The target is an ASCH domain-containing protein from Erysipelothrix.

Target sequence: MKQTIDAFWDNFLKETKLENVQLHDAWAFGDSASLADDLASLTVKGIKTATASAYIEYVLDHEALPQVSDHALDIILDGQGQPVAVIRVTKVYVVPFLDVTPEHAYKEGEADRSLDSWRKIHHQYWQRTFEARGLAIEIDQIDVVCEEFEVVWHPQET

Starting nanobody, numbered sequentially rather than by an antibody scheme: QVQLVESGGGLVQAGGSLRLSCAASGLTGDFITIAWFRRAPGKEREFVAAIDLSSGSTYYADSVKGRFTISRDHAKNTVSLQMNSLRPEDTAVYYCAAHVVTTLDSGIGLVSKFYWGQGTRVTVSA

In silico complex, binder last:
Amino acid sequence: MKQTIDAFWDNFLKETKLENVQLHDAWAFGDSASLADDLASLTVKGIKTATASAYIEYVLDHEALPQVSDHALDIILDGQGQPVAVIRVTKVYVVPFLDVTPEHAYKEGEADRSLDSWRKIHHQYWQRTFEARGLAIEIDQIDVVCEEFEVVWHPQET
Amino acid sequence: QVQLVESGGGLVQAGGSLRLSCAASGLTGDFITIAWFRRAPGKEREFVAAIDLSSGSTYYADSVKGRFTISRDHAKNTVSLQMNSLRPEDTAVYYCAAHVVTTLDSGIGLVSKFYWGQGTRVTVSA
Repeated sequence: MKQTIDAFWDNFLKETKLENVQLHDAWAFGDSASLADDLASLTVKGIKTATASAYIEYVLDHEALPQVSDHALDIILDGQGQPVAVIRVTKVYVVPFLDVTPEHAYKEGEADRSLDSWRKIHHQYWQRTFEARGLAIEIDQIDVVCEEFEVVWHPQET
Repeated sequence: QVQLVESGGGLVQAGGSLRLSCAASGLTGDFITIAWFRRAPGKEREFVAAIDLSSGSTYYADSVKGRFTISRDHAKNTVSLQMNSLRPEDTAVYYCAAHVVTTLDSGIGLVSKFYWGQGTRVTVSA
């Protein structure tokens, strides 16, 4: 069932009665509809509470890094662009790929949640996305923007 | 304040070389990346190369890999772009840019800023 981002946000405000919050952004995980669906599901289930992005992409796009805010909240979209959760970013930091910790990998919630799996999945992911952007990069040498977040709300019982 | 000053642009024939320099001053932060972008006539600005000043990691656009090299000189606080095997399609204004990240607390939050130089013109004749 299709729902606009604004309608979803309004339902969130109605159900939680939260004040002094505003919608900052709405976005989907990953680079495909299938991956976006999978990672959004993990987020709604409370399994995924962190994400990672390649630092250089912020440089390429002239964008500010994500910021921690108590008031500016994000909406997670599924692979069809449908809103599924409201999140609050609680921590942001930059580390080399090889310095990403087992704790961060666990919070990302993918596969068996191990650092080994996280490294394999993300090495393949960034290899693919950098090739698509025309970048010649050794993945083991990139810097990663790590974000931690909490789910503030998601619709109950579908 | 923050200043990024490019130098080394000019006219060169195809197959030739040029070395661009970016002199950076006033940059303070926990994580600093220096990048080169270029804008060809009638086109959008595009990424060329970048170097992270803390890790030394380097990044290149596919169109310049193998021909261009980005490097830093710690003593002079400069970042250079060595451009070899130049082609007419490398003709552009080249901009130095800095992306500066500062941690607000002990790793809980951060702020980032992006700075641009004024650009230096490179013309590659056939």

Every structure and binding outcome here is a prediction from computer modelling, not a measurement.

We begin in the nanobody's CDR3 with G107R, which is predicted to leave the complex about as stable as it is with the starting design, our reference. Gly107 has no lasting contact with the target, while the arginine forms a salt bridge with the target's Asp70. An exposed charge pair may earn little once the cost of shedding water and ordering a long side chain is paid. We keep the glycine.

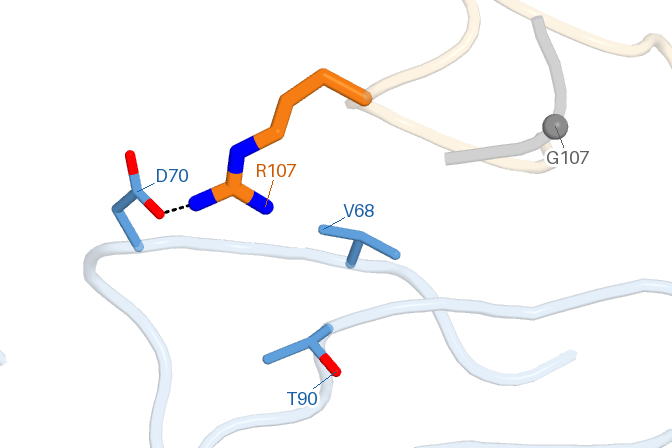
G107R near the target's Val68, Asp70 and Thr90, with the old binder laid onto the new pose, the old side chain gray, the new one orange and target residues blue. Throughout, dashed lines are the polar contacts of just the one model drawn; a bond that most other predictions lack is treated as absent in the text.

At the same position, G107M also makes no appreciable difference to predicted stability. The methionine only grazes the target's Lys91 and Val92, and the binder's Phe37 loses its contact with target Leu60. The new side chain probably buries too little surface to matter, and the reference stands.

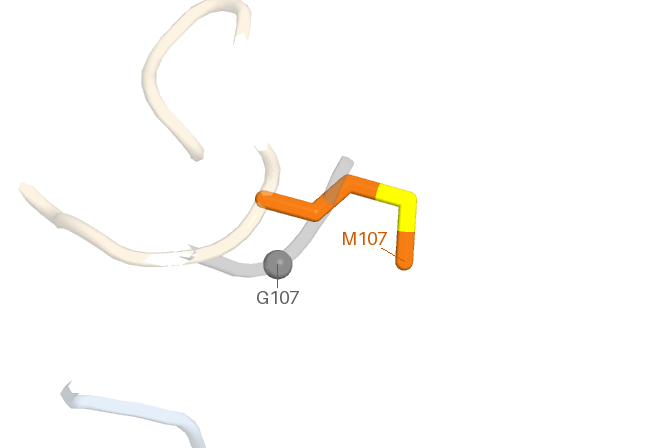
G107M, with no target residue close enough to be drawn.

Further along CDR3, S112L is predicted to destabilize the complex severely. Ser112 rests against the target's Leu65 and hydrogen-bonds to its backbone. Leucine is bulkier and has no hydroxyl for that bond, which may be the trouble, although this design yields no reliable pose to inspect.

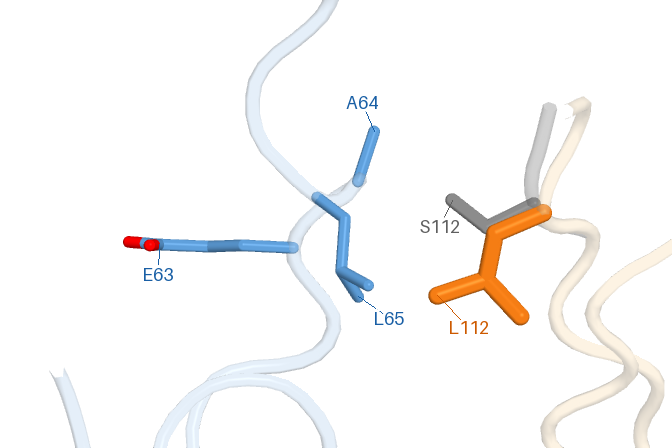
S112L laid onto the earlier design's pose, beside the target's Glu63, Ala64 and Leu65.

What about an aromatic ring there? S112F is predicted to destabilize the complex too. Again the binder cannot be placed with confidence, so we can only infer that a large nonpolar group is a poor substitute for a small hydroxyl next to the target backbone. Serine stays.

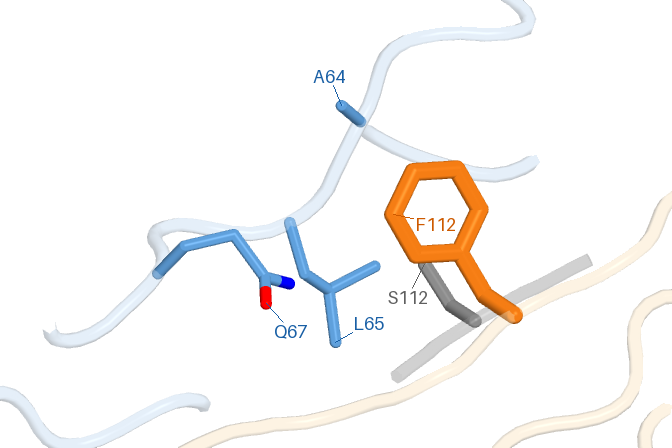
S112F with the target's Ala64, Leu65 and Gln67.

The next design, H99Y in CDR3, is predicted to stabilize the complex. His99 lies against Tyr55 and Val59 on a target helix and hydrogen-bonds to that Tyr55. Tyrosine gives up this bond but keeps both packing partners, extends to the target's Tyr58 and Leu65, and hydrogen-bonds to the target's loop backbone at Glu63 and Leu65. The larger ring seems to fill the space between helix and loop better, even though the binder's Phe37 loses contact with target Val59 and Leu60. This becomes the reference.

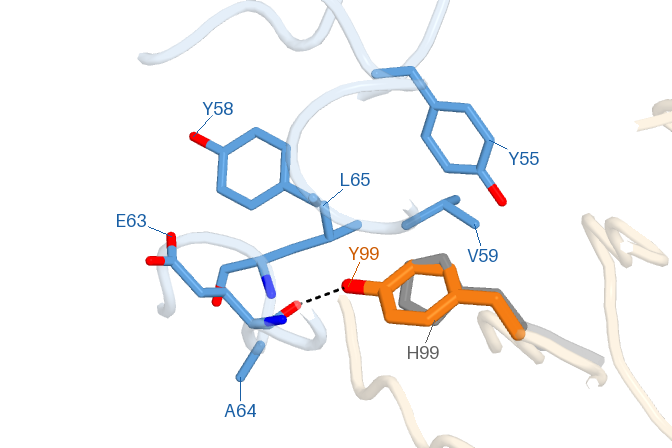
H99Y among the target's Tyr55, Tyr58, Val59, Glu63 and Leu65.

Now Y99F takes away just the hydroxyl, and predicted stability is essentially unchanged. Phenylalanine still sits against the target's Tyr55, Tyr58, Val59 and Leu65, but the backbone hydrogen bonds are gone. That suggests the advantage over histidine comes mainly from the packing of the ring. We carry Tyr99 forward.

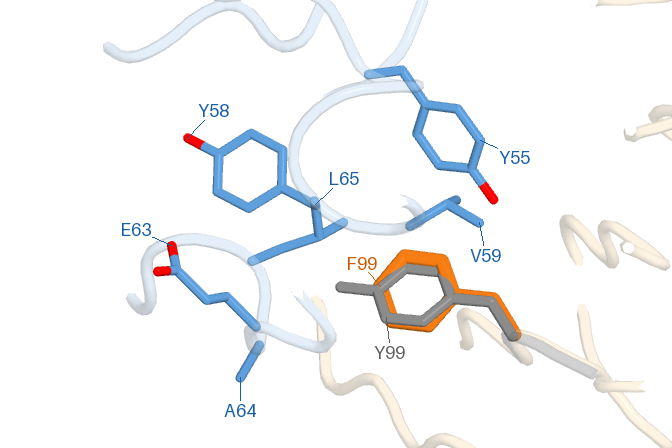
Y99F among the target's Tyr55, Tyr58, Val59, Glu63 and Leu65.

Over in CDR1, T33V is predicted neither to stabilize nor to destabilize the complex. Thr33 touches the target's Tyr55 and Val59 and hydrogen-bonds to the tyrosine. Valine, with nearly the same shape, preserves the packing without the bond, so here too fit appears to count for more than the hydroxyl. The reference keeps threonine.

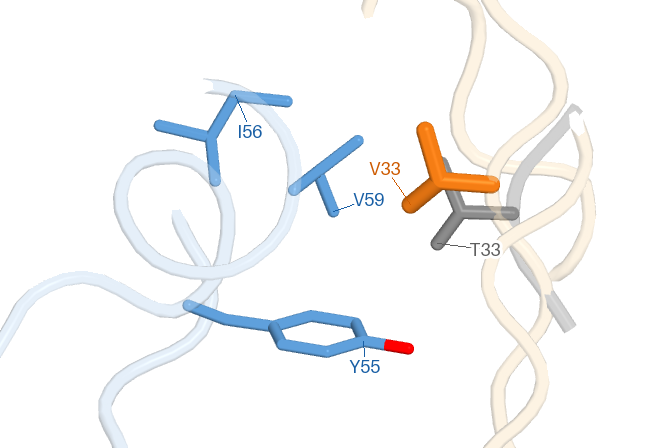
T33V beside the target's Tyr55, Ile56 and Val59.

Turning to CDR2, we have S57N, a change predicted to stabilize the complex. Ser57 hydrogen-bonds to the backbone of the target's Gln141. Asparagine maintains that bond and also settles against the glutamine, so a somewhat larger polar group plausibly makes a closer fit. Asn57 joins Tyr99 in the reference.

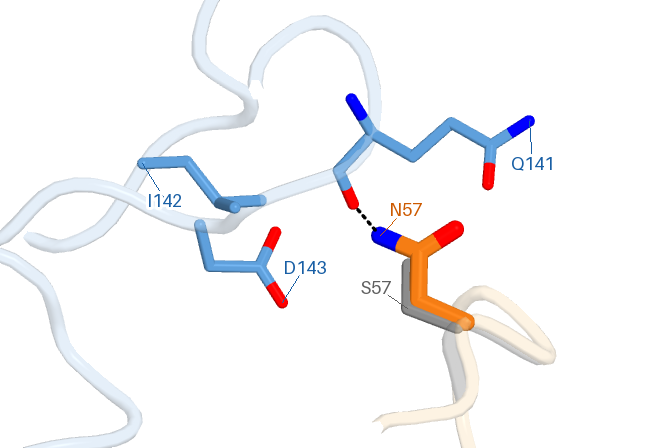
S57N with the target's Gln141, Ile142 and Asp143.

Back in CDR3, the prediction for S112R is a strongly destabilized complex. Arginine can donate hydrogen bonds, but it is probably much too long to do so from the spot where serine meets the backbone of target Leu65. With no trustworthy pose, that remains an inference, and the change is dropped.

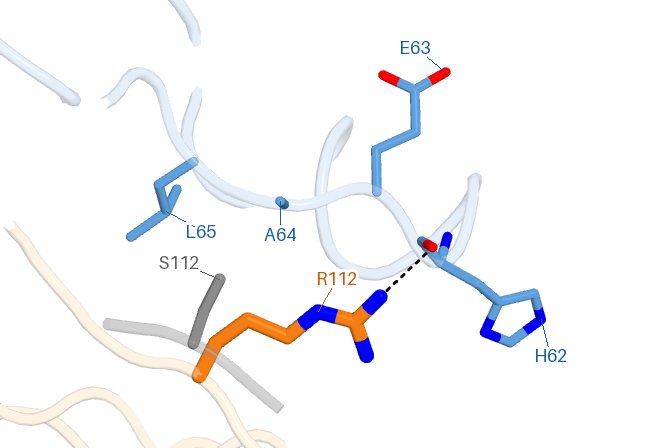
S112R near the target's His62, Glu63, Ala64 and Leu65.

An arginine in CDR2, S55R, is predicted to stabilize the complex. The binder's Ser55 hardly reaches the target's Asp143. Arginine forms a salt bridge with it, lies against target Pro96 and hydrogen-bonds to the backbone of target Gln141, while elsewhere the binder's Asp62 loses contact with target Leu135. Notice that Asp143 also sits close to the binder's own Asp52, so a positive charge may ease the repulsion between them. We adopt this design as the reference.

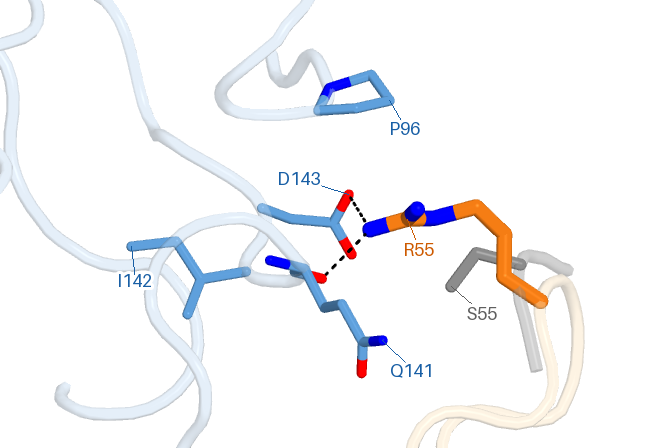
S55R with the target's Pro96, Gln141, Ile142 and Asp143.

With Arg55 in place, S112R comes up again, and it is again predicted to destabilize the complex greatly. Arg112 makes no persistent contact with the target, so serine's hydrogen bond and packing at target Leu65 go unreplaced. The gain in CDR2 does not seem to make this position any more forgiving, and we retain Ser112.

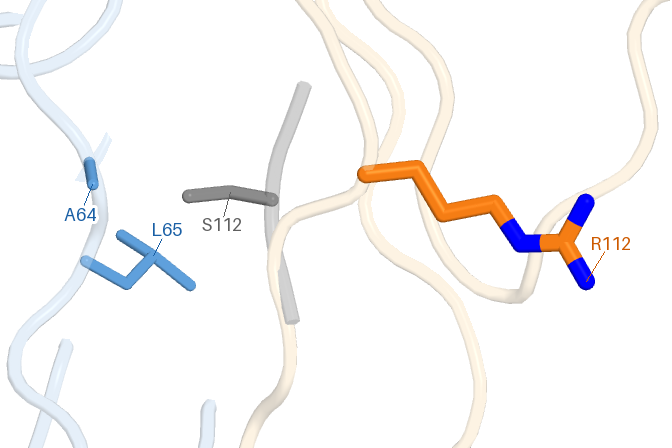
S112R beside the target's Ala64 and Leu65.

With S54N, in CDR2, the complex is predicted to be about as stable as the reference. Neither serine nor asparagine engages the target steadily here, despite being next in the chain to Arg55. The change is left behind.

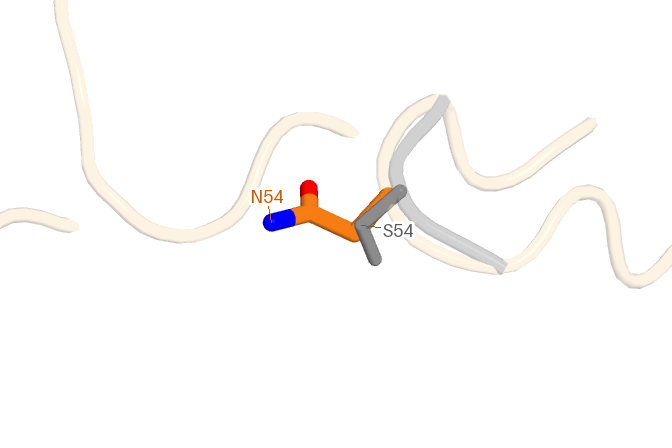
S54N, with no target residue near enough to be shown.

T103S, in CDR3, likewise leaves predicted stability where it is. Neither residue holds a contact with the target, so the missing methyl group presumably costs nothing at the interface. The binder's Asp62 regains its contact with target Leu135 without evident benefit, and Thr103 stays.

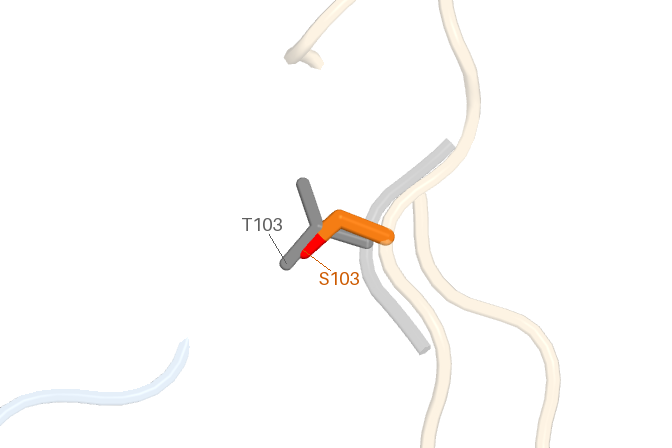
T103S, with no target residue within drawing distance.

Lengthening the CDR2 amide with N57Q has no clear effect on predicted stability. In the current reference, Asn57 hydrogen-bonds to the backbone of target Gln141, though its earlier packing there no longer shows. Glutamine trades the bond for packing on that same residue. Meanwhile binder Asp62 picks up target Leu135, and binder Ile108 lets go of target Lys91. These exchanges may roughly cancel, and we keep Asn57.

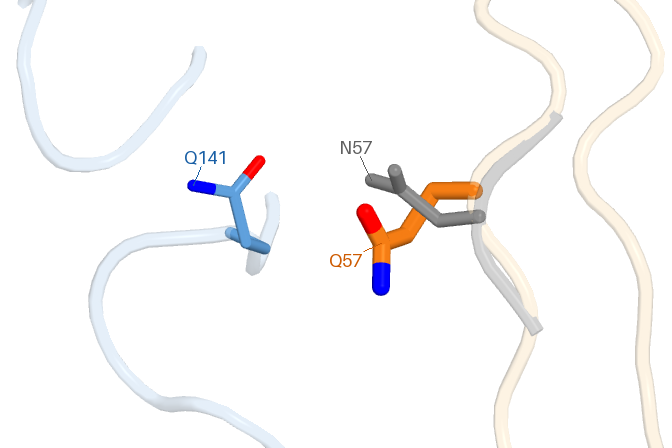
N57Q next to the target's Gln141.

I108W puts a much larger side chain in CDR3, and the modelled complex is about equally stable. Ile108 leans on the target's Lys91 and makes a backbone-to-backbone hydrogen bond with Val92 in the same target strand. Tryptophan keeps both and adds target Tyr93, and binder Asp62 again meets target Leu135. The contacts do not explain why the extra packing brings no gain. Isoleucine remains.

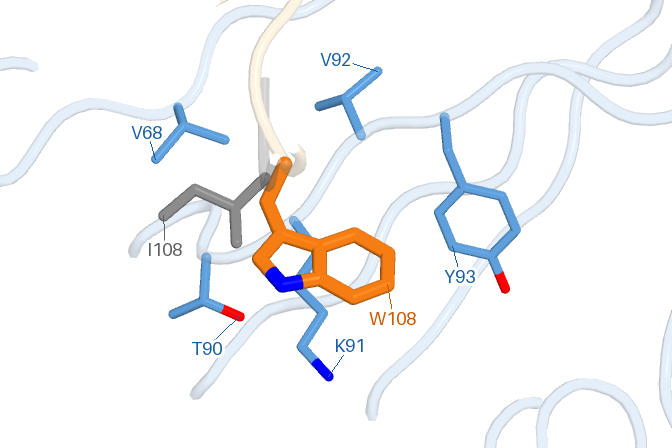
I108W with the target's Val68, Thr90, Lys91, Val92 and Tyr93.

Returning to CDR1, T33I is predicted to destabilize the complex. Isoleucine still touches the target's Tyr55 and Val59 but loses the hydrogen bond to Tyr55. Remember that valine loses it without penalty, so the extra carbon is the likelier cause. It may nudge the interface: binder Ser112 stops packing against target Leu65, while binder Leu110 gains a backbone hydrogen bond to target Gln67. We stay with Thr33.

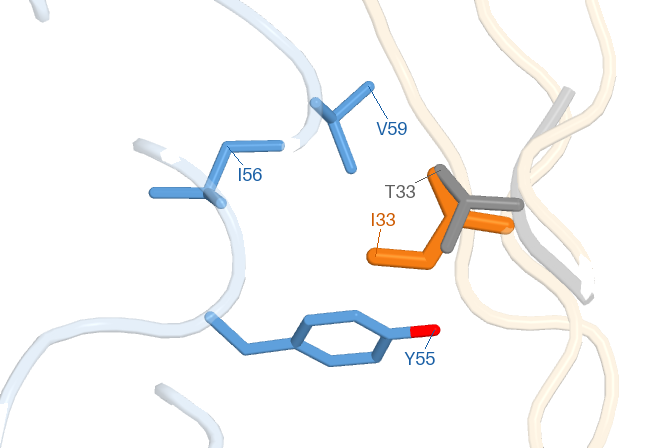
T33I beside the target's Tyr55, Ile56 and Val59.

In CDR2, R55Q gives a design predicted to destabilize the complex. Glutamine only brushes the target's Pro96 and Asp143, giving up arginine's salt bridge, its close packing and its bond to the backbone of target Gln141. Since serine and glutamine both fall short, arginine probably succeeds through some combination of reach and charge, and it stays.

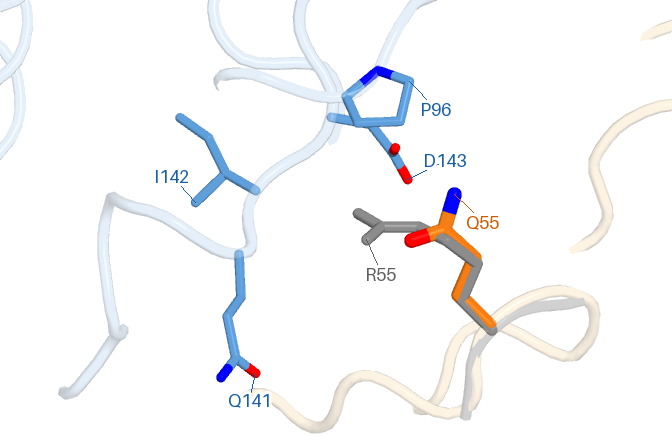
R55Q with the target's Pro96, Gln141, Ile142 and Asp143.

The best design of the series therefore carries H99Y, S57N and S55R, which together are predicted to stabilize the complex greatly relative to the start.

Its sequence: QVQLVESGGGLVQAGGSLRLSCAASGLTGDFITIAWFRRAPGKEREFVAAIDLSRGNTYYADSVKGRFTISRDHAKNTVSLQMNSLRPEDTAVYYCAAYVVTTLDSGIGLVSKFYWGQGTRVTVSA

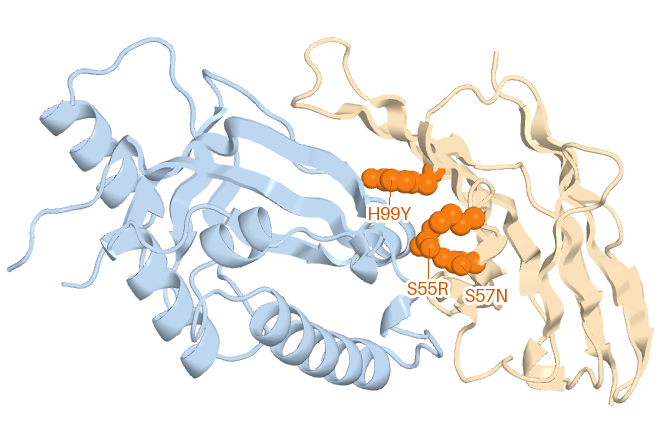
The whole final complex, with the target pale blue, the binder pale orange and the side chains that differ from the start as orange spheres.

So what does this target want from a binder? Around its Tyr55, Tyr58, Val59 and Leu65, the predictions favor a six-membered aromatic ring at binder position 99, either tyrosine or phenylalanine, and a compact branched residue at 33, either threonine or valine. Near its Gln141 and Asp143, they favor arginine at binder position 55 and an amide at 57.

Other contacts support these in the model, although their side-chain preferences are largely untested. The binder's Phe37, Phe47, Tyr59, Val101, Phe114 and Trp116 cover the target helix and the loop that follows it. Backbone hydrogen bonds join binder Tyr60, Asp62 and Ile108 to target Ala136, Gly134 and Val92, respectively.

The changes tried at binder positions 54, 103, 107 and 108 bring no predicted gain, even when they add a salt bridge or more packing. Above all, the predictions favor keeping the small, polar Ser112 against the backbone of target Leu65, and avoiding bulk there, along with isoleucine at binder position 33 and a shorter, uncharged residue at 55.